Substitutions in a minibinder against a DUF3047 domain-containing protein

The binder covers a helical patch rich in leucine and methionine, together with nearby loops carrying charged side chains, on a DUF3047 domain-containing protein from Sphaerotilaceae. All structures and binding effects described here are computed, not measured.

Target sequence: MDILGRKRLSPLRRIGVIGLGLLTGLLAACTHTPEKMPSSQAAPAVWEEVRFPGKRVTAYEPISQGGYVGWQATAHGSASMLRKRLHIAQGVAPTLRFAWKTNALIPDAVVGMVDRDDAVTSVVVAFDGDHQGLSLKNQMLFDLAEMVTGERPPFASLIYVWGDDKAKIESVVHSPRTDRIRKIVLESGPTHLGQWREYERDVIADFKRAFGEEPGPIIALGIMTDADNTGGRAQAWYANLDLR

Starting minibinder, 70 residues: MTLFEFLRKFASPEDVKLVEDNIGKDKPLFAALRFVLQKIYDNTDDEGVRDYAEEAFEALDLWEEYRFSQ

Modelled complex:
């Protein structure tokens, strides 16, 4: 219908489609054009800021307190990521360890809901893969993202989130924008606000459950406190991130 | 074939330059892409080219709604 209408028609089906999650999630990893990175070249060991065009920047400050070493994130209607590039070969089964804490959820945020897809805490694991095997729609979405941002998104992004009080722990939440982003709810609602929550995840098993696919190499680990869709404020702490 | 490679193959050099001049922008890039894709769609007799342009319009619709809803 829309194409036969020559794209000049008002597309009600496009209401509620928010590109933030696509840009934010697709840019979560430092994936370059697939053919540029030789397998022997090590990724940088340091954490780097990833900004999204047209978005206010979330502030990430180092912390070290009571055995928790990591980052404090403060978002004011903002979205940006802190990312560590890495390479873990296909066939290795690493364990992700991390802790997070927040004192408040983002009002009105609902993970996976168009226009409300914010999370006070997110941990992102980016996977490489065969970009030529992506659906035509995903290839075009990736091409658009690269044209806007200068970076091609990773083949797949697995994201762990703290959900709202109705989100089911361990559920897989689909992105309304692309099937290359899948989220797993690790914490939900207000019950554990103010407490450090610690996790140990088999990311290969989680990937298989979330995507129904065999994962490629892991190419990045990221943290993201995202309040841009709702325009709210958020504060979170991340600590002891390790993926080996 | 990437979207940009498609444009280089089926759009005029002038229209490709219009898109190139807007890479890294937001609204102007999407306007340039829609303009050039519409010209390709209207002037081709190849159903595969037309189908490709249709998919590109759908992808742009997804991004445009987000970019202009603020």
């Amino acid at each position: 219908m829309d194409i036969l209408g020559r794209k000049r028609l008002s597309p009600l089906r496009r209401i509620g489609v928010i590109g933030l999650g696509l840009l934010t999630g697709l840019l979560a990893a430092c994936t370059h054009t697939p053919e540029k990175m030789p397998s022997s070249q090590a990724a940088p060991a340091v954490w780097e800021e990833v900004r999204f065009p047209g978005k206010r920047v979330t502030a990430y400050e180092p912390i070290s307190q009571g055995g928790y070493v990591g980052w404090q994130a403060t978002a004011h209607g903002s979205a940006s990521m802190l990312r560590k590039r890495l390479h873990i070969a296909q066939g290795v089964a690493p364990t992700l360890r991390f802790a997070w804490k927040t004192n408040a959820l983002i009002p009105d945020a609902v993970v996976g809901m168009v226009d409300r897809d914010d999370a006070v805490t997110s941990v992102v694991v980016a996977f490489d893969g065969d970009h030529q095997g992506l659906s035509l729609k995903n290839q075009m979405l990736f091409d658009l993202a690269e044209m806007v941002t200068g970076e091609r998104p990773p083949f797949a992004s697995l994201i762990y989130v703290w959900g709202d009080d109705k989100a089911k722990i361990e559920s897989v939440v689909h992105s309304p924008r692309t099937d290359r982003i899948r989220k797993i709810v690790l914490e939900s609602g207000p019950t554990h606000l103010g407490q450090w929550r610690e996790y140990e995840r088999d990311v290969i098993a989680d990937f298989k459950r979330a995507f129904g696919e065999e994962p490629g190499p892991i190419i990045a680990l990221g943290i993201m406190t995202d309040a841009d869709n709702t325009g709210g404020r958020a504060q979170a702490w991340y600590a002891n991130l390790d993926l080996r | 074939m990437t979207l940009f490679e498609f444009l280089r193959k089926f759009a005029s050099p002038e229209d490709v330059k219009l898109v190139e001049d807007n890479i890294g922008k937001d609204k102007p890039l999407f306007a340039a892409l829609r303009f050039v894709l519409q010209k390709i769609y209207d002037n081709t007799d190849d159903e595969g080219v037309r189908d490709y342009a249709e998919e590109a319009f759908e992808a742009l619709d997804l991004w445009e709604e987000y970019r202009f809803s603020q």

Each round modifies the best design so far, called the reference, and is judged against it.

In round 1, introducing A59W is predicted to impair binding severely. Binder Ala59, in helix 4, lies against target Met140 and Leu141, and the variant has no reliable modelled placement. The indole ring is probably too large for this space.

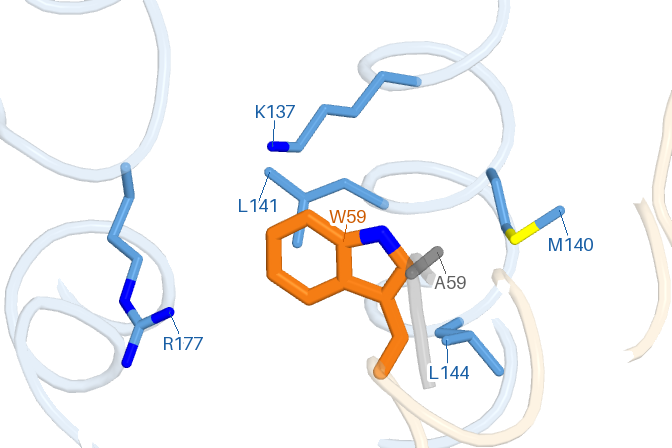
A59W near target Met140 and Leu141, with the old side chain gray, the new one orange and target residues blue. Here and below, any dashes link polar atoms that lie close in one sampled model; the text follows the consensus of the predictions, so the two can differ.

In round 2, the R34E and W63M variant does essentially nothing to predicted binding and is set aside. Binder Glu34, in helix 3, gains a salt bridge to target Arg8. In helix 4, Met63 keeps the tryptophan's contacts with target Leu23 and Leu144, loses Ala145 and adds Leu22 and Leu141. Another hydrophobic side chain may suffice here, or the two effects may cancel.

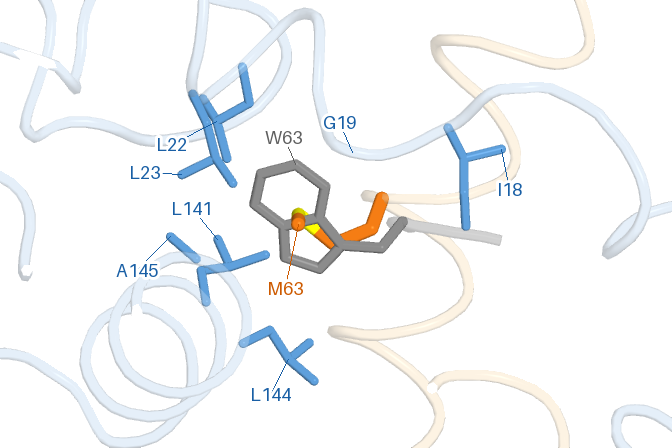
W63M among target Leu22, Leu23, Leu141 and Leu144.

Following D61P and E65K in round 3, the binder is expected to bind more weakly. Neither original helix 4 residue touches the target steadily, nor does Pro61, while Lys65 gains a salt bridge to target Asp115. Proline's disruption of the helix plausibly outweighs that pairing.

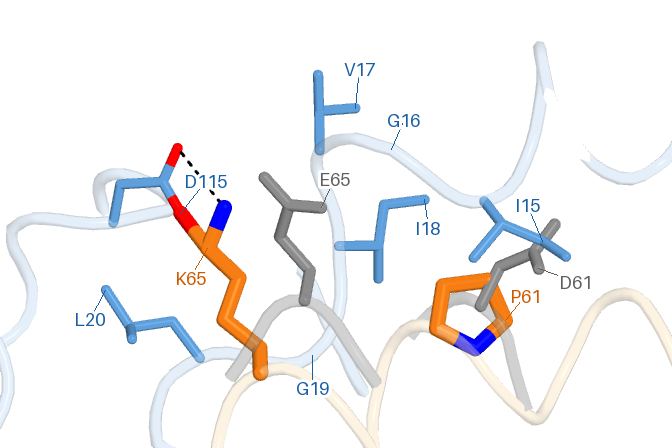
E65K and D61P with target Gly19 and Asp115, the old binder overlaid on the new pose.

Round 4's Y52N and Y66I variant is predicted to be far less able to bind. In the reference, helix 4 sets Tyr52 against target Met140 and Tyr66 against target Ile18, Gly19 and Leu20. The variant cannot be placed with confidence, suggesting that at least one ring supplies important packing.

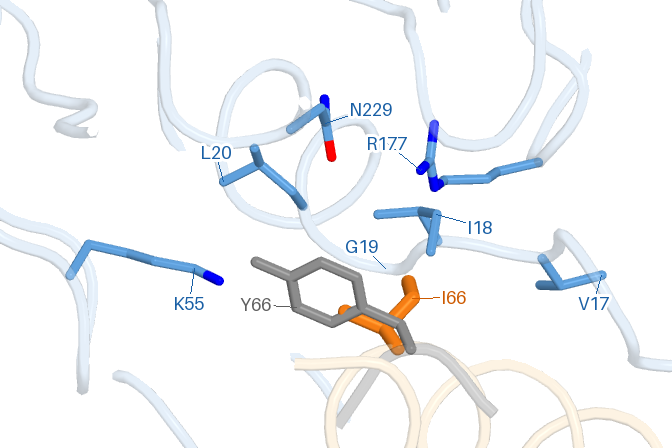
Y66I overlaid on the earlier pose, near target Ile18, Gly19 and Leu20.

Relative to the reference, A59V in round 5 seems to favor formation of the modelled complex, and it is carried forward. Binder Val59 still meets target Met140 and Leu141, and a shift in pose brings binder Thr2, Phe30 and Gln70 against target Asp143, Leu144 and Asp228, respectively. Valine probably fills hydrophobic space that alanine leaves open and tryptophan overfills.

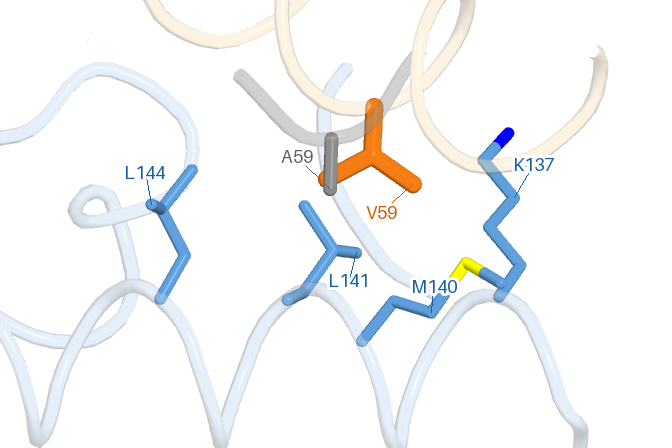
A59V beside target Lys137, Met140, Leu141 and Leu144.

When introduced in round 6, G24Y and R67E have no clear effect on predicted binding and are not kept. Binder loop residue Tyr24 preserves glycine's backbone hydrogen bond to target Met147 and adds packing around it. Glu67 replaces a like-charge approach to target Lys55 with a salt bridge. Binder Gln70 loses target Asp228 and Thr230, possibly offsetting these gains.

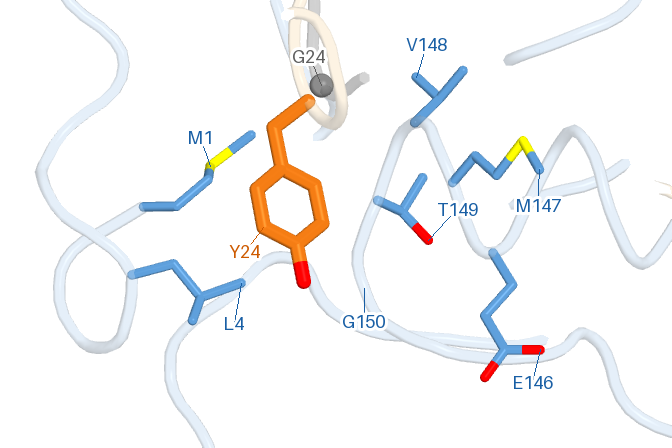
G24Y beside target Leu4, Met147 and Val148.

In round 7, the S69A and Q70N variant makes little difference to computed binding, so the reference stands. In the binder's tail, Ala69 touches target Asp115 as serine does. Asn70, a shorter amide, still engages target Asp228 and Asn229, though not Thr230, which fits a conservative exchange.

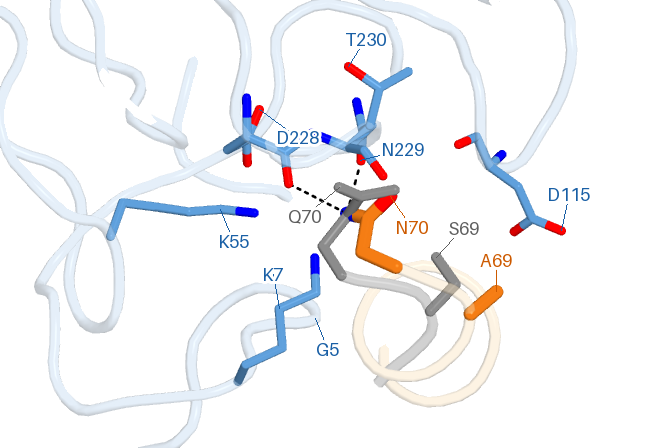
Q70N and S69A near target Asp115, Asp228 and Asn229.

Following K25Y and Q70E in round 8, predicted binding is about as strong as before, and neither is retained. Binder loop position 25 trades a glancing contact with target Val148 for packing against Lys7. Glu70 gives up the hydrogen bonds to target Asn229 and Thr230, so these appear dispensable or compensated.

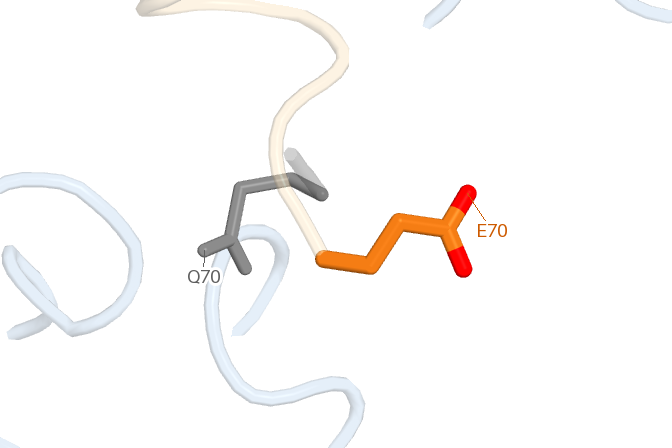
Q70E, the old binder overlaid on the new pose, with no target residue close enough to draw.

Round 9's D26L variant is expected to be about as able to bind, leaving the reference unchanged. Binder Asp26, in helix 3, has no steady partner, whereas leucine reaches target Val148. Binder Phe30 loses that same valine, so hydrophobic contact may simply be redistributed.

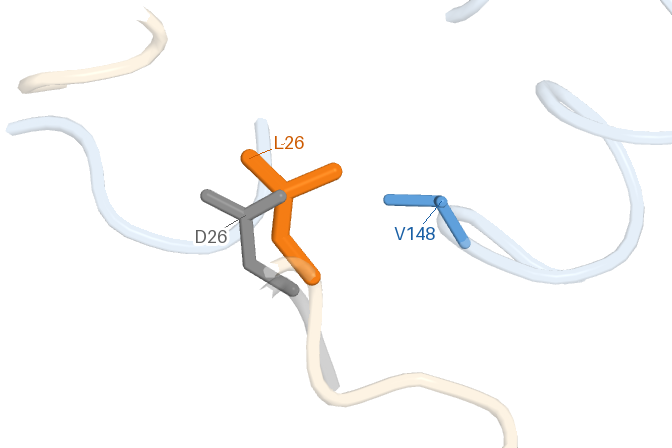
D26L near target Val148, the old binder overlaid on the new pose.

Relative to the reference, L29F in round 10 seems to disfavor formation of the modelled complex. Binder Leu29, in helix 3, rests on target Met147 and Val148, but phenylalanine keeps only Met147. Binder Ile23 and Gly24 both lose their hold on that methionine, suggesting that the larger ring displaces the neighboring loop.

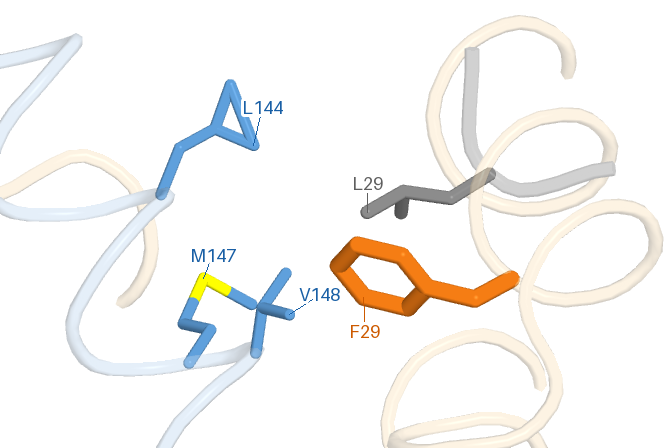
L29F beside target Leu144, Met147 and Val148.

Introduced together in round 11, A56K and Y66F greatly impair predicted binding. In the reference, binder Ala56 touches target Met140 and Tyr66 touches target Leu22 and Arg177; the variant yields no dependable pose. A long, charged lysine may fit poorly against methionine, although loss of the tyrosine hydroxyl could also contribute.

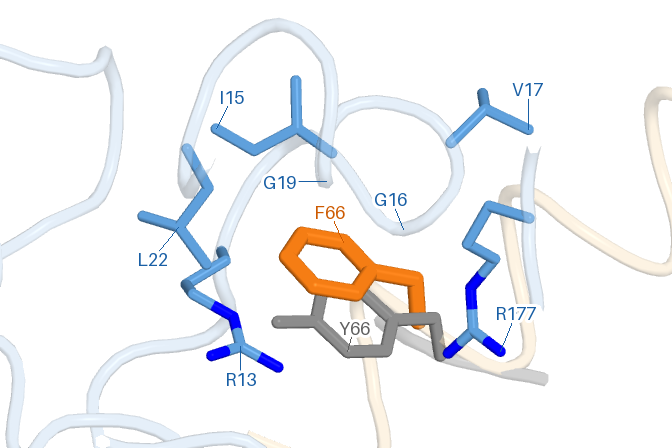
Y66F overlaid on the earlier pose, near target Leu22 and Arg177.

In round 12, the E65R and F68R variant improves predicted binding and becomes the reference. Binder position 65 only grazes target Val114 before, and Val114 and Asp115 after. In the tail, Phe68 has no steady contact, while Arg68 packs against and hydrogen-bonds to target Asn229, despite lying near the positive Lys55 and Arg177. Added positive charge may suit the aspartates in these target loops, but neither substitution can be credited alone.

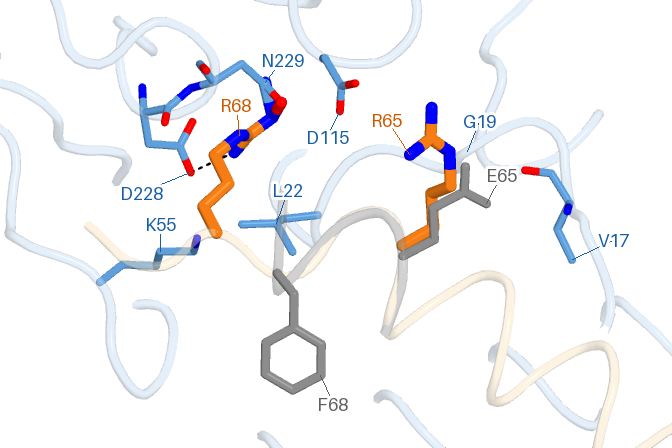
F68R and E65R with target Lys55, Asp115, Asp228 and Asn229, the old binder overlaid on the new pose.

Following Y66R and R67L in round 13, the binder is predicted to bind more weakly. Its Tyr66 lies against target Val114 and Pro176, whereas Arg66 finds no steady partner. Position 67 has none before or after, making lost aromatic packing the likelier cause.

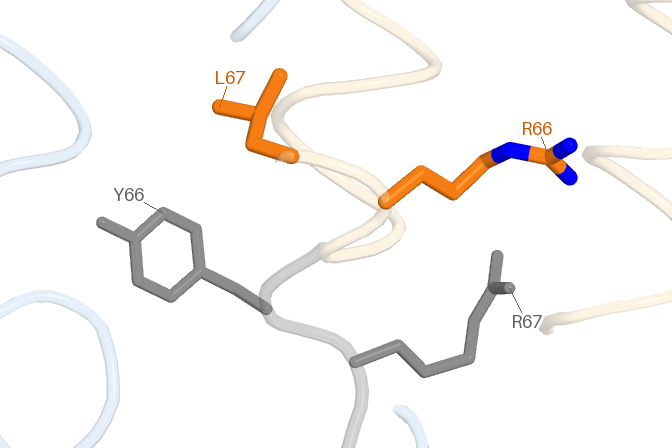
Y66R and R67L, the old binder overlaid on the new pose, with no target residue within drawing range.

Round 14's L3K variant is expected to be much less able to bind. Binder Leu3, in helix 1, contacts target Asp143 and Leu144 and makes a backbone hydrogen bond to Asp143. Lysine instead pairs with target Glu146 in a different pose, apparently a poor exchange for leucine's packing.

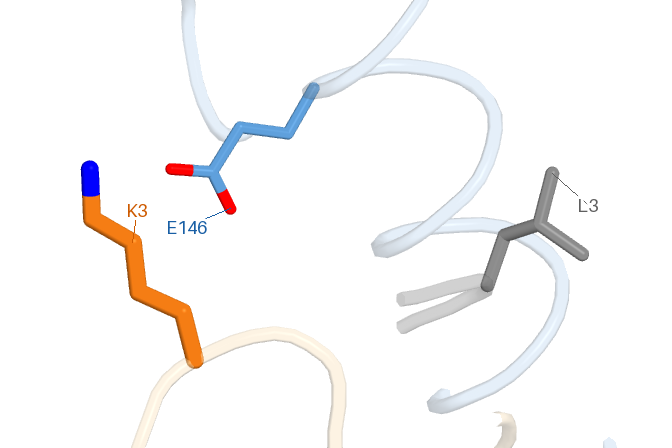
L3K with target Glu146, the old binder overlaid on the new pose.

Relative to the reference, L3R and G24V in round 15 are predicted to disfavor complex formation strongly. No credible pose remains to support binder Leu3's former contacts or Gly24's bond to target Met147. Charge at position 3 is again a plausible cause, though branched valine may also strain the loop.

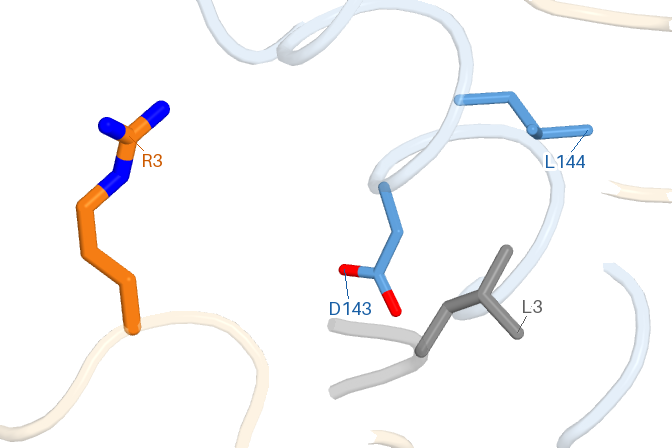
L3R overlaid on the earlier pose, beside target Asp143 and Leu144.

When introduced in round 16, G24K and L29W sharply impair computed binding. Binder Lys24 loses the backbone bond to target Met147, and Trp29 leaves that methionine for target Leu12, Leu144 and Val148. As with L29F, bulk at position 29 may dislodge the loop, but lysine's share is unresolved.

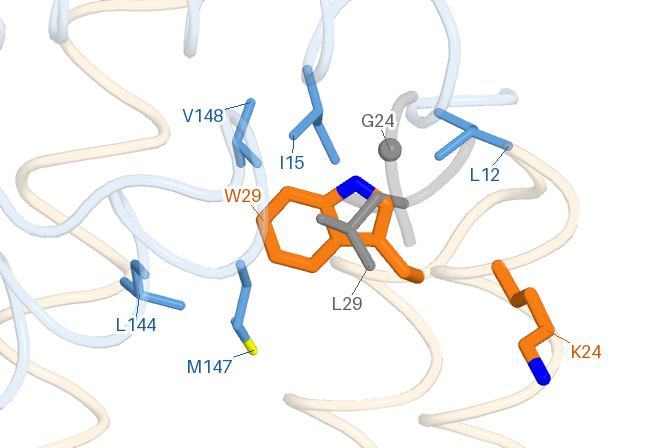
L29W and G24K near target Leu12, Leu144, Met147 and Val148.

In round 17, the F30T and S69V variant improves predicted binding, and both substitutions are kept. In binder helix 3, Thr30 only brushes target Leu144, where phenylalanine packs. Unlike the unengaged serine, Val69 sits against target Leu141 and Pro153 and makes a backbone hydrogen bond to Arg177. A hydrophobic anchor for the tail is a reasonable explanation, although the smaller Thr30 may help the pose adjust.

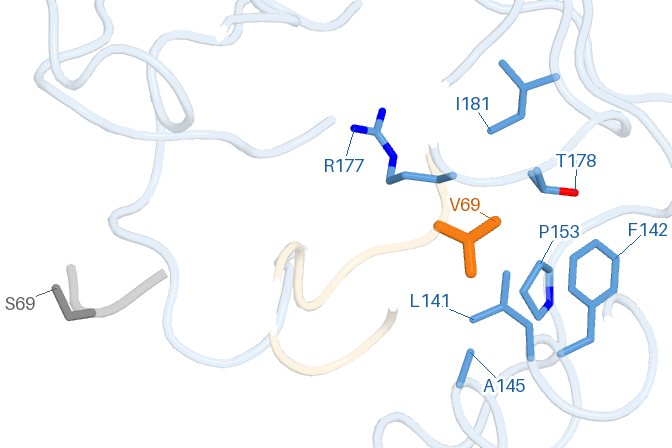
S69V near target Leu141, Pro153 and Arg177, the old binder overlaid on the new pose.

Following Y66W in round 18, binding is predicted to be weaker. Binder Trp66 keeps target Pro176 and Arg177 and adds Val114, but loses the backbone hydrogen bond to target Lys55. Binder Asp26, Leu60 and Leu62 also lose contacts, suggesting that the larger ring unsettles packing elsewhere.

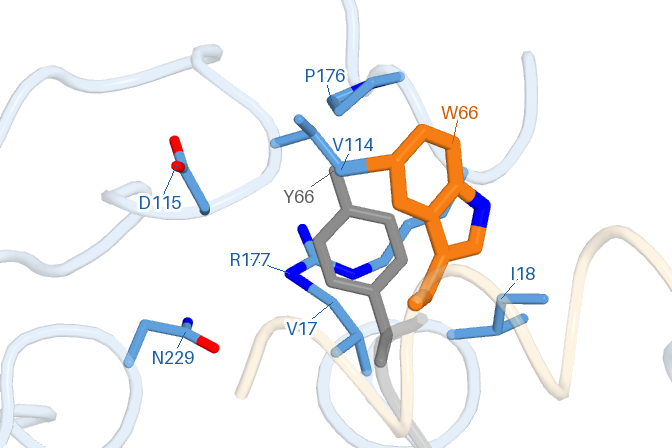
Y66W beside target Val114, Pro176 and Arg177.

The best design is that of round 17, which carries F30T, A59V, E65R, F68R and S69V and ranks far above the start, with a confidently predicted interface.

Final sequence: MTLFEFLRKFASPEDVKLVEDNIGKDKPLTAALRFVLQKIYDNTDDEGVRDYAEEAFEVLDLWERYRRVQ

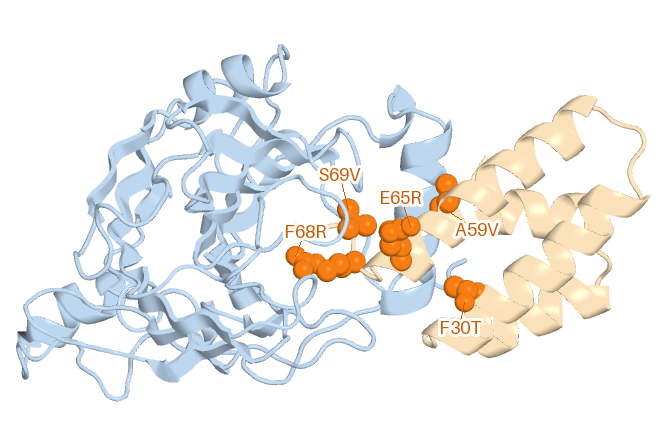
The final complex, with the target pale blue, the binder pale orange and side chains that differ from the start as orange spheres.

The predictions favor a closely fitted hydrophobic face over the target helix from Leu136 to Val148. Binder Tyr52, Ala56, Val59, Leu60, Leu62 and Trp63 supply much of it, with valine preferred to alanine or tryptophan at position 59. Binder Leu3 holds target Asp143, while Leu29 and the backbone at position 24 hold target Met147.

Toward the target loops, the predictions favor tyrosine at binder position 66 and, on evidence from paired substitutions, valine at 69 and arginines at 65 and 68. In the final model, Arg65 forms a salt bridge with target Asp115, and Arg68 with target Asp226 and Asp228. The predictions disfavor positive charge at binder position 3, aromatic bulk at 29 and tryptophan at 59 or 66, and less certainly lysine at 56 and proline within helix 4.